# Design review: a nanobody against an Emiliania huxleyi J domain-containing protein

The target was a J domain-containing protein from Emiliania huxleyi.

Target sequence: MNPTNAAQALLKSLDDLIEFRPGTKWAKAVERILEASDHYAVLGLTPEAVSADPSAPKQKYKRLALEVHPDKNKAGGAEAAFKKLNEAHETLSDSKKRREYD

Starting nanobody, numbered sequentially: QVQLQESGGGLVQAGDSLRLSCTTSGSDSFILKMGWFRQAPGEEREFGASIFADGDTNYADSVKGRFTISRDNAKNTVYLQMNSLKAEDTAVYYCAAGAAGSRYQGTRFDYWGQGTQVTVSS

Predicted structure:
């Protein structure tokens, strides 16, 4: 391994630890999704809101996906939060899957 | 499926500028990010730049400061402005997209264009 490349990789890793540490907006977004108790909570919706606007899960997903995308958010758990977000979106955007989930 | 169409490639002289465009169509889901890669003869495909739907960008060190990626979300088009071109920038440039409904759920680039040739003469 080239020593300069190793030093640059270490500096990047240290910068990520600072930028994405607990308490930052990045870490809080991940934690909220990981702690959500159901698919509605993941998307910040109620069953009533989805019934009134079937497009609401997709609209919430678009914003949240950018907040926890593993390439943008390096906080611990970001990949798991992104997976959980994708599952909530898939379930609540499909009327059959939503019925079975409810 | 997402389809990508590059345009704007060509032959230019060292020091010139060139702007590439990539338009998406046939999208079946939210496109989370787009990017440009390049491949010189005999080399592996190399990351150049990427841009997320919210405008967040990332650049390879080799092009940082010379290339600018931008996005027009209303037109589903991403641009690569290439300034101060050098002979070593000669390559086929590929547009790529990561979409939420794809196999990797937008964590990687799942869709690729055919490529557009950029040749920089010295």
């Amino acid at each position: 391994m080239n020593p300069t490349n190793a030093a640059q990789a270490l500096l990047k890793s240290l910068d990520d630890l600072i930028e994405f540490r607990p308490g930052t907006k990045w870490a809080k977004a991940v934690e909220r999704i990981l702690e959500a108790s159901d698919h509605y909570a993941v998307l910040g919706l109620t069953p009533e809101a989805v019934s009134a606007d079937p497009s609401a899960p997709k609209q919430k997903y678009k914003r949240l996906a950018l907040e926890v995308h593993p390439d943008k958010n390096k906080a611990g758990g970001a990949e798991a939060a992104f997976k959980k977000l994708n599952e909530a979106h898939e379930t609540l955007s499909d009327s059959k899957k939503r019925r079975e989930y409810d | 499926q997402v389809q990508l169409q590059e345009s704007g490639g060509g032959l230019v002289q060292a020091g010139d500028s060139l702007r590439l465009s990539c338009t998406t169509s046939g999208s079946d889901s939210f496109i989370l990010k787009m990017g440009w890669f390049r491949q010189a003869p005999g080399e592996e495909r190399e990351f150049g730049a990427s841009i997320f739907a919210d405008g967040d960008t990332n650049y390879a060190d080799s092009v940082k400061g010379r290339f600018t990626i931008s996005r027009d979300n209303a037109k589903n088009t991403v641009y690569l402005q290439m300034n101060s071109l050098k002979a070593e920038d000669t390559a086929v440039y590929y547009c790529a997209a990561g979409a939420a409904g794809s196999r990797y759920q937008g964590t990687r680039f799942d869709y690729w264009g055919q490529g557009t040739q950029v040749t920089v003469s010295s």

All structures and binding changes here were computed predictions, not experimental observations.

## 1. L32F+Q105L+G106T

In the binder's CDR1, L32 grazed target Y61, A65, L66, H69 and F82. In CDR3, Q105 lay against target N86 and hydrogen-bonded to E90, while G106 made a backbone hydrogen bond to target H69.

With these mutations, the design ranked below the parent sequence in predicted binding. It could not be placed reliably on the target, leaving the cause unclear.

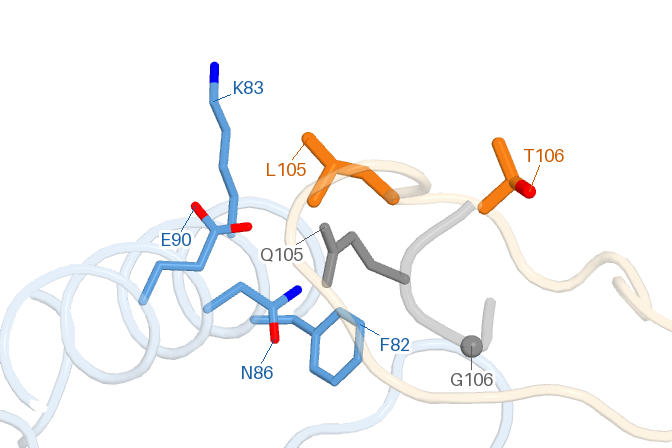
Q105L+G106T overlaid on the parent's pose near target F82, K83, N86 and E90, with old side chains gray, new ones orange and target residues blue. Only one of the repeated predictions is pictured each time, with dashes for its possible hydrogen bonds; the text counts only contacts that most of the models share.

## 2. L32I

This mutation replaced the CDR1 leucine that brushed the target around A65 and L66 with its isomer.

The variant was predicted to keep about the same affinity and was not retained. I32 nestled against target A65, L66 and H69, but the pose shifted. Binder Y104 reached target F82, T107 traded target P70 for D71, and Q105 lost target N86 and E90. Gains and losses may have cancelled.

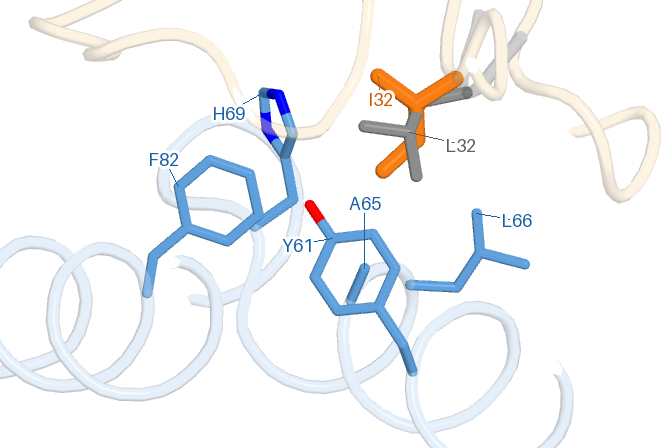
L32I beside target Y61, A65, L66, H69 and F82.

## 3. F30L+L32Y+Q105K

In CDR1, F30 rested on target K62 and L32 made only light contacts. Q105 met target N86 and E90.

The modelled result was a large loss of binding. No dependable pose emerged, though losing the ring beside target K62 may have contributed.

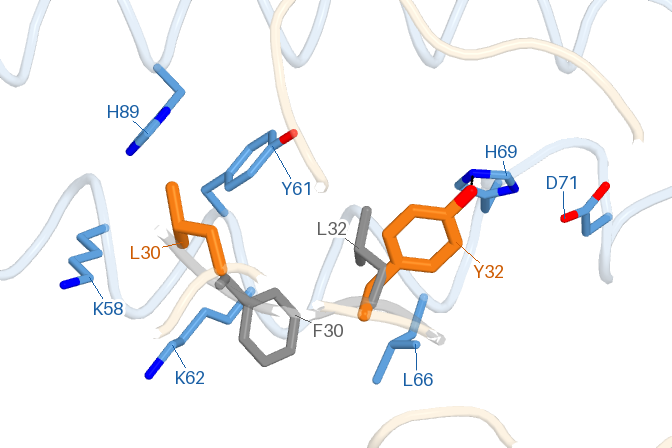
F30L+L32Y near target Y61, K62, L66 and H69.

## 4. F52Q+D54W+Q105L

In CDR2, F52 covered target L66, H69, D71 and K72, while D54 touched L66 and formed a salt bridge with K72. Q105 contacted target N86 and E90.

Predicted association was strongly disfavored relative to the parent sequence. The geometry was uncertain, but removing both the ring at 52 and the charge at 54 plausibly undermined CDR2.

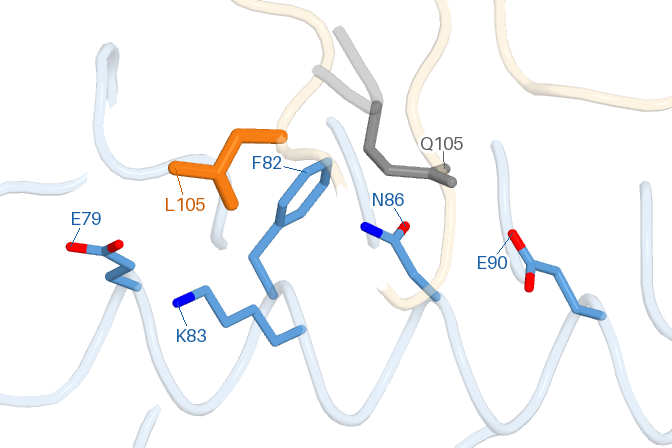
Q105L near target F82, K83, N86 and E90.

## 5. D28S+L32I+K33T

Within CDR1, D28 had no stable partner, L32 skimmed the target, and K33 formed a salt bridge with target D71.

These mutations made the design far inferior to the parent sequence in predicted binding, with no reliable pose. Since L32I alone had been neutral, suspicion fell on the other mutations, particularly the removal of the lysine's charge.

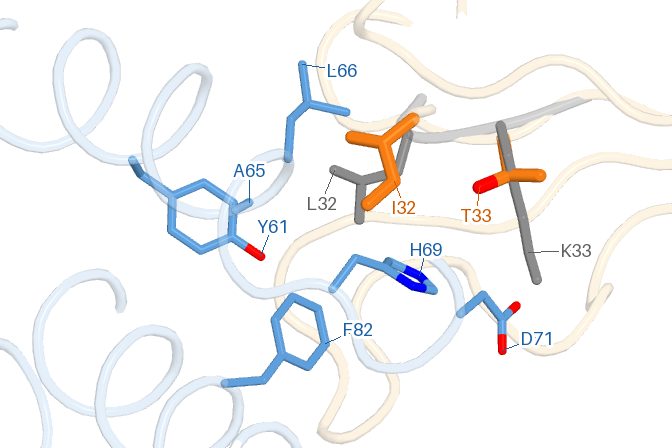
L32I+K33T overlaid on the parent's pose near target A65, L66, H69 and D71.

## 6. D54L+D56E+G106H

The CDR2 aspartates D54 and D56 both paired with target K72, and D54 also touched L66. G106 hydrogen-bonded to target H69.

The design ranked far below the parent sequence as a predicted binder, and its placement was unresolved. Disturbed charge pairing or a bulky histidine at 106 could have been responsible.

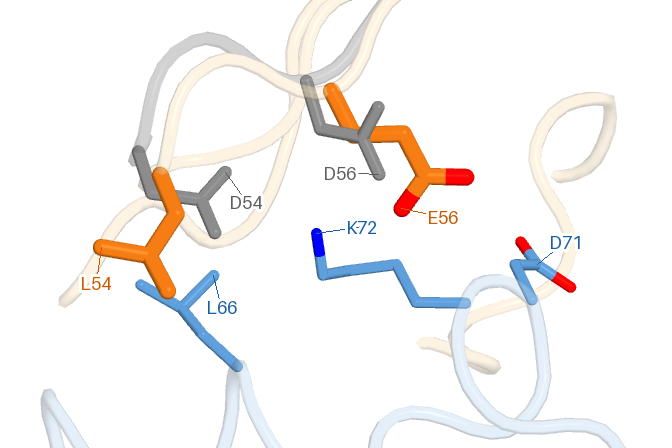
D54L+D56E overlaid on the parent's pose near target L66, D71 and K72.

## 7. L32I+F52W+S102G

Binder L32 sat loosely against the target, F52 lay across target L66, H69, D71 and K72, and S102 in CDR3 had no lasting contact.

The variant was predicted to gain affinity and became the parent sequence. W52 kept the same partners, and I32 settled against target A65, L66 and H69. Better nonpolar packing may have outweighed the loss of Q105's contacts with target N86 and E90 and of G106's hydrogen bond, although no single mutation could be credited.

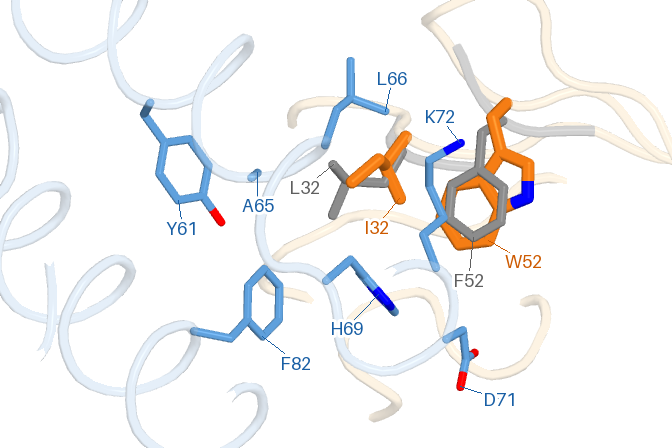
L32I+F52W beside target A65, L66, H69, D71 and K72.

## 8. I32L+R103T+Q105K

Binder I32 pressed against target A65, L66 and H69. In CDR3, R103 had no regular partner, and Q105 now only grazed target H69 and F82.

The computed result was a large loss of binding. L32 retained target A65 and L66 but lost H69, while neither T103 nor K105 engaged steadily. These modest differences did not explain so large a drop.

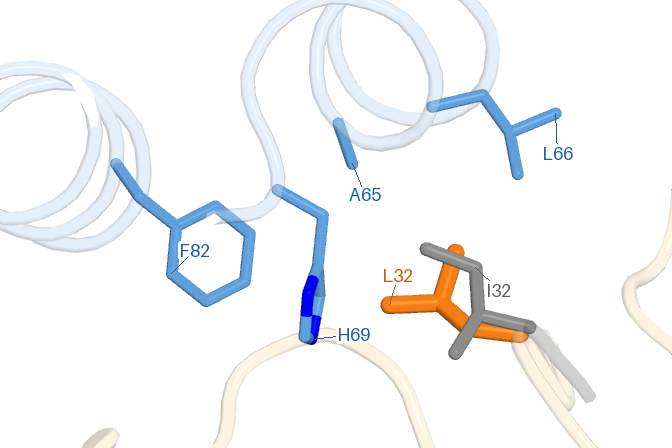
I32L beside target A65, L66, H69 and F82.

## 9. A53F+D54I+G106N

In CDR2, A53 and D54 leaned on target L66, with D54 also paired to K72. G106 brushed target H69 and D71.

Modelled association was heavily disfavored relative to the parent sequence, and no trustworthy pose was found. Crowding at 53 and the missing charge at 54 were possible causes.

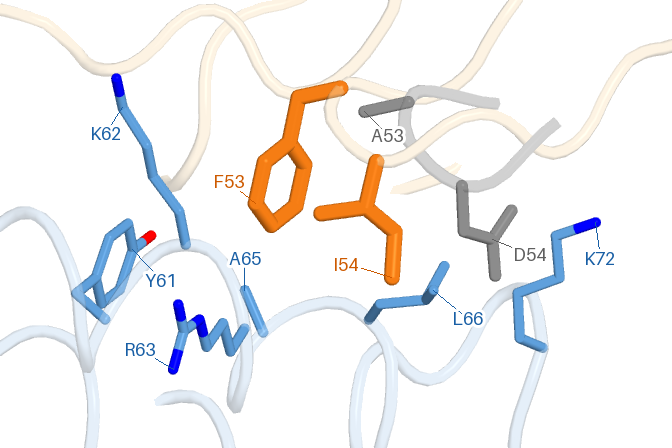
A53F+D54I near target K62, R63, L66 and K72.

## 10. F30T+K33R+G106A

Binder F30 lay along target K62. K33 now made only glancing contact with target D71, as G106 did with H69 and D71.

In predicted binding, the design was far inferior to the parent sequence. R33 formed a salt bridge with target D71, which A106 brushed, but T30 merely grazed target K58. Binder I31 and I32 picked up target K62, while I32 lost target A65 and D54 lost L66. Removing the ring may have unsettled the surrounding packing.

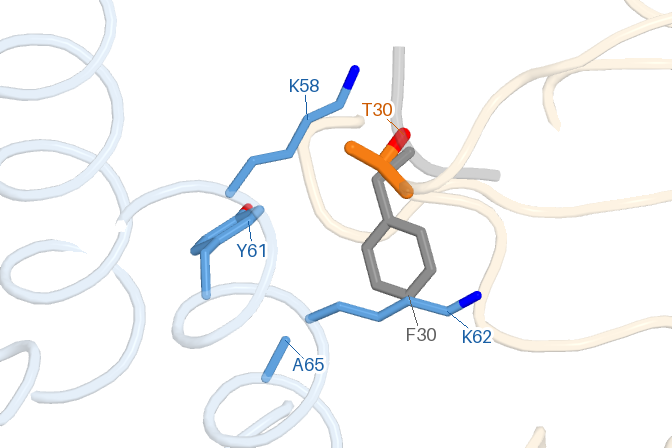
F30T near target K58, Y61, K62 and A65.

## 11. T107N

In CDR3, T107 lightly touched target D71.

With T107N, the design ranked above the parent sequence in predicted binding and replaced it. N107 sat more closely against target D71, and binder G101 gained a backbone hydrogen bond to target Y61. Asparagine, which lacks threonine's branch near the backbone, may have let the loop settle better.

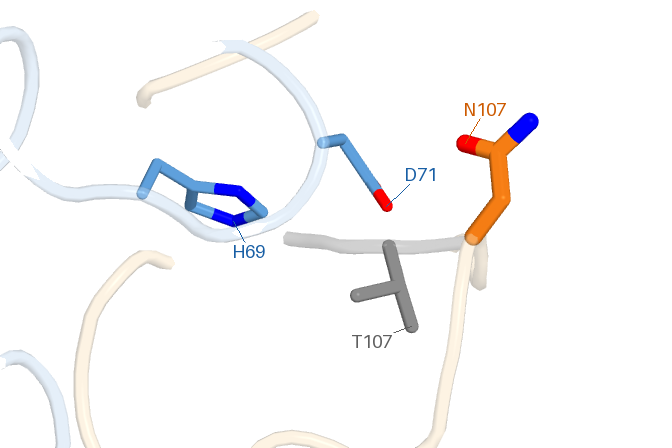
T107N beside target H69 and D71.

## 12. G106S

The neighboring binder residue, G106, had only marginal contact with target D71.

The variant was predicted to gain affinity and was carried forward. S106 still only brushed target D71, and N107 lost its packing there, so the contacts did not explain the improvement.

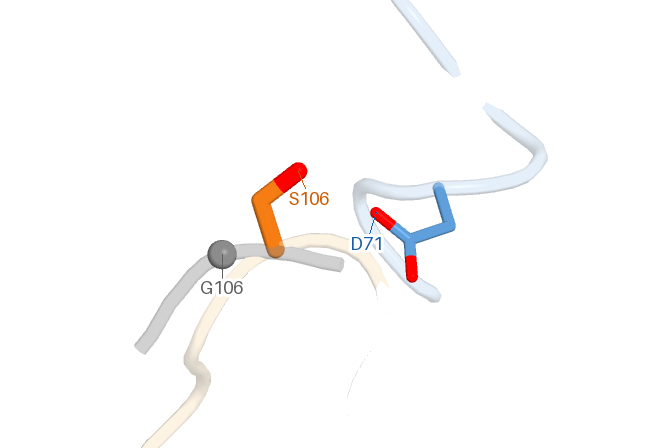
G106S beside target D71.

## 13. S29I+A100S+R103T

In CDR3, A100 rested against target Y61 and made a backbone hydrogen bond to it. Neither R103 nor S29, in CDR1, had a steady partner.

The predicted result was improved binding, and this design became the parent sequence. S100 kept alanine's contacts and added a side-chain hydrogen bond to target Y61, a backbone bond to N86 and packing against F82. I29 and T103 remained unengaged, making A100S the likeliest contributor, though it was not tested alone.

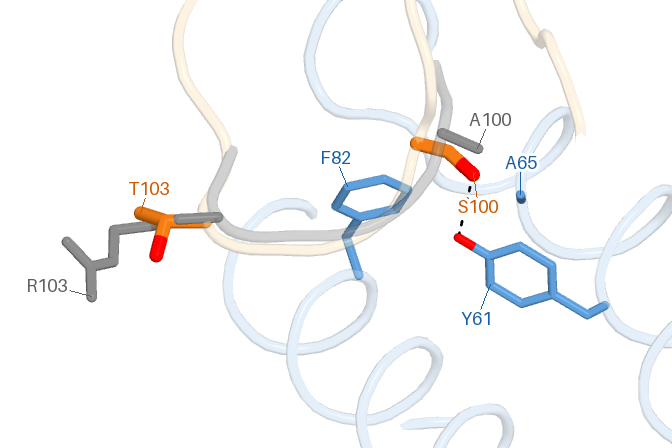
A100S+R103T with target Y61, A65 and F82.

## 14. D54W+G102T+Y104K

Binder D54 contacted target L66 and K72, and G102 made a backbone hydrogen bond to target N86. In CDR3, Y104 lay among target H69, P70, D71, E79 and F82, hydrogen-bonding to D71.

Computed association was strongly disfavored relative to the parent sequence. W54 spread over target L66, H69, D71 and K72, but T102 only skimmed target N86 and E90, and K104 found no stable partner. Binder G101 and T103 gained contacts, while I32 lost packing and K33 its salt bridge. Losing the tyrosine and the charge pairs probably outweighed the additions.

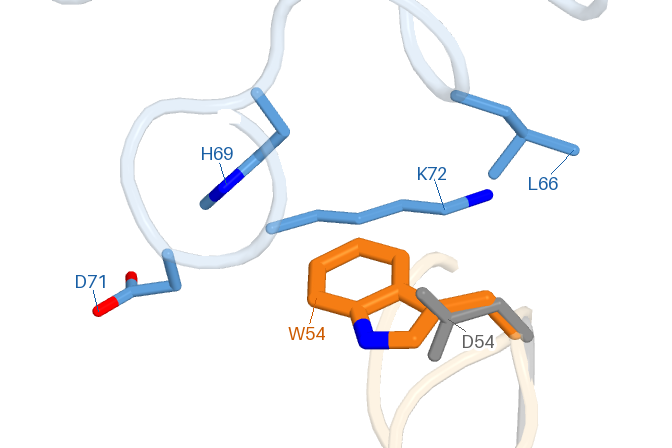
D54W, with the parent overlaid on the new pose, beside target L66, H69, D71 and K72.

## 15. D56T+G101N+G102D

Binder D56 formed a salt bridge with target K72. In CDR3, G101 grazed target Y61 and N86, and G102 hydrogen-bonded to N86.

These mutations left the design far inferior to the parent sequence in modelled binding. T56 made only a hydrogen bond to target K72, N101 added nothing, and D102 lost the bond to target N86. Binder S106 gained a hydrogen bond to target D71, but S100 lost target F82. The missing salt bridge and reduced loop flexibility may both have mattered.

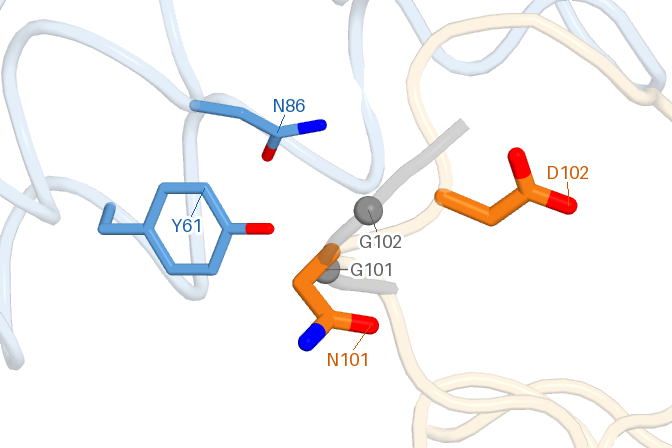
G101N+G102D beside target Y61 and N86.

## 16. W52Y

In CDR2, W52 spanned target L66, H69, D71 and K72.

With W52Y, the design ranked below the parent sequence in predicted binding. Y52 kept target L66 and K72 and hydrogen-bonded to D71, but no longer packed against H69 or D71. The hydroxyl apparently could not compensate for losing tryptophan's broader surface.

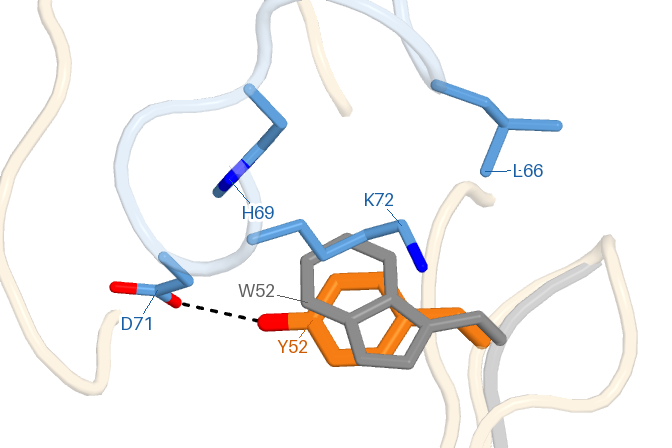
W52Y beside target L66, H69, D71 and K72.

## What the target wants from a binder

Design 13 was the best, with far better predicted binding than the start and a confidently modelled interface. It carried S29I+L32I+F52W+A100S+S102G+R103T+G106S+T107N.

Final sequence: QVQLQESGGGLVQAGDSLRLSCTTSGSDIFIIKMGWFRQAPGEEREFGASIWADGDTNYADSVKGRFTISRDNAKNTVYLQMNSLKAEDTAVYYCAAGASGGTYQSNRFDYWGQGTQVTVSS

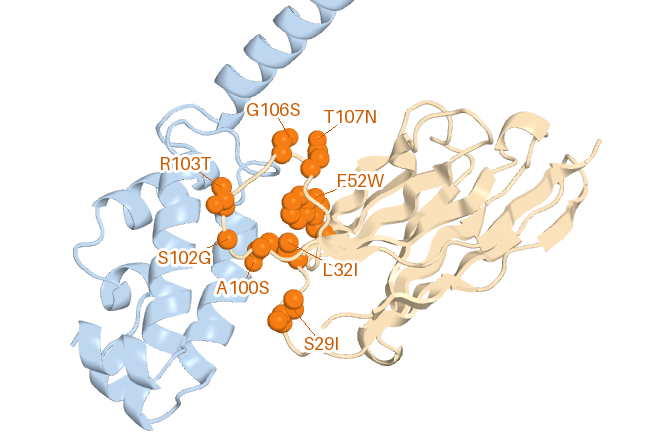
The final complex, with the target pale blue, the binder pale orange and side chains that differ from the start as orange spheres.

The predictions favored broad aromatic cover of the target's H69 to K72 loop, supplied by binder W52 and Y104. On the adjacent helix, they favored nonpolar side chains: binder F30 against target Y61 and K62, and I32 and a small A53 against target L66. Complementary charges flanked this packing, with binder K33 facing target D71, and binder D54 and D56 facing target K72.

In CDR3, the favored design had small residues at 100 to 102, allowing hydrogen bonds to target Y61 and N86. Serine at 106 and asparagine at 107 each improved predicted binding as single mutations.

The predictions argued against tyrosine in place of W52. They also disfavored designs that removed the rings at 30 or 104, neutralized 33, 54 or 56, or added bulk at 53, 101 or 102, although that evidence came only from combined mutations.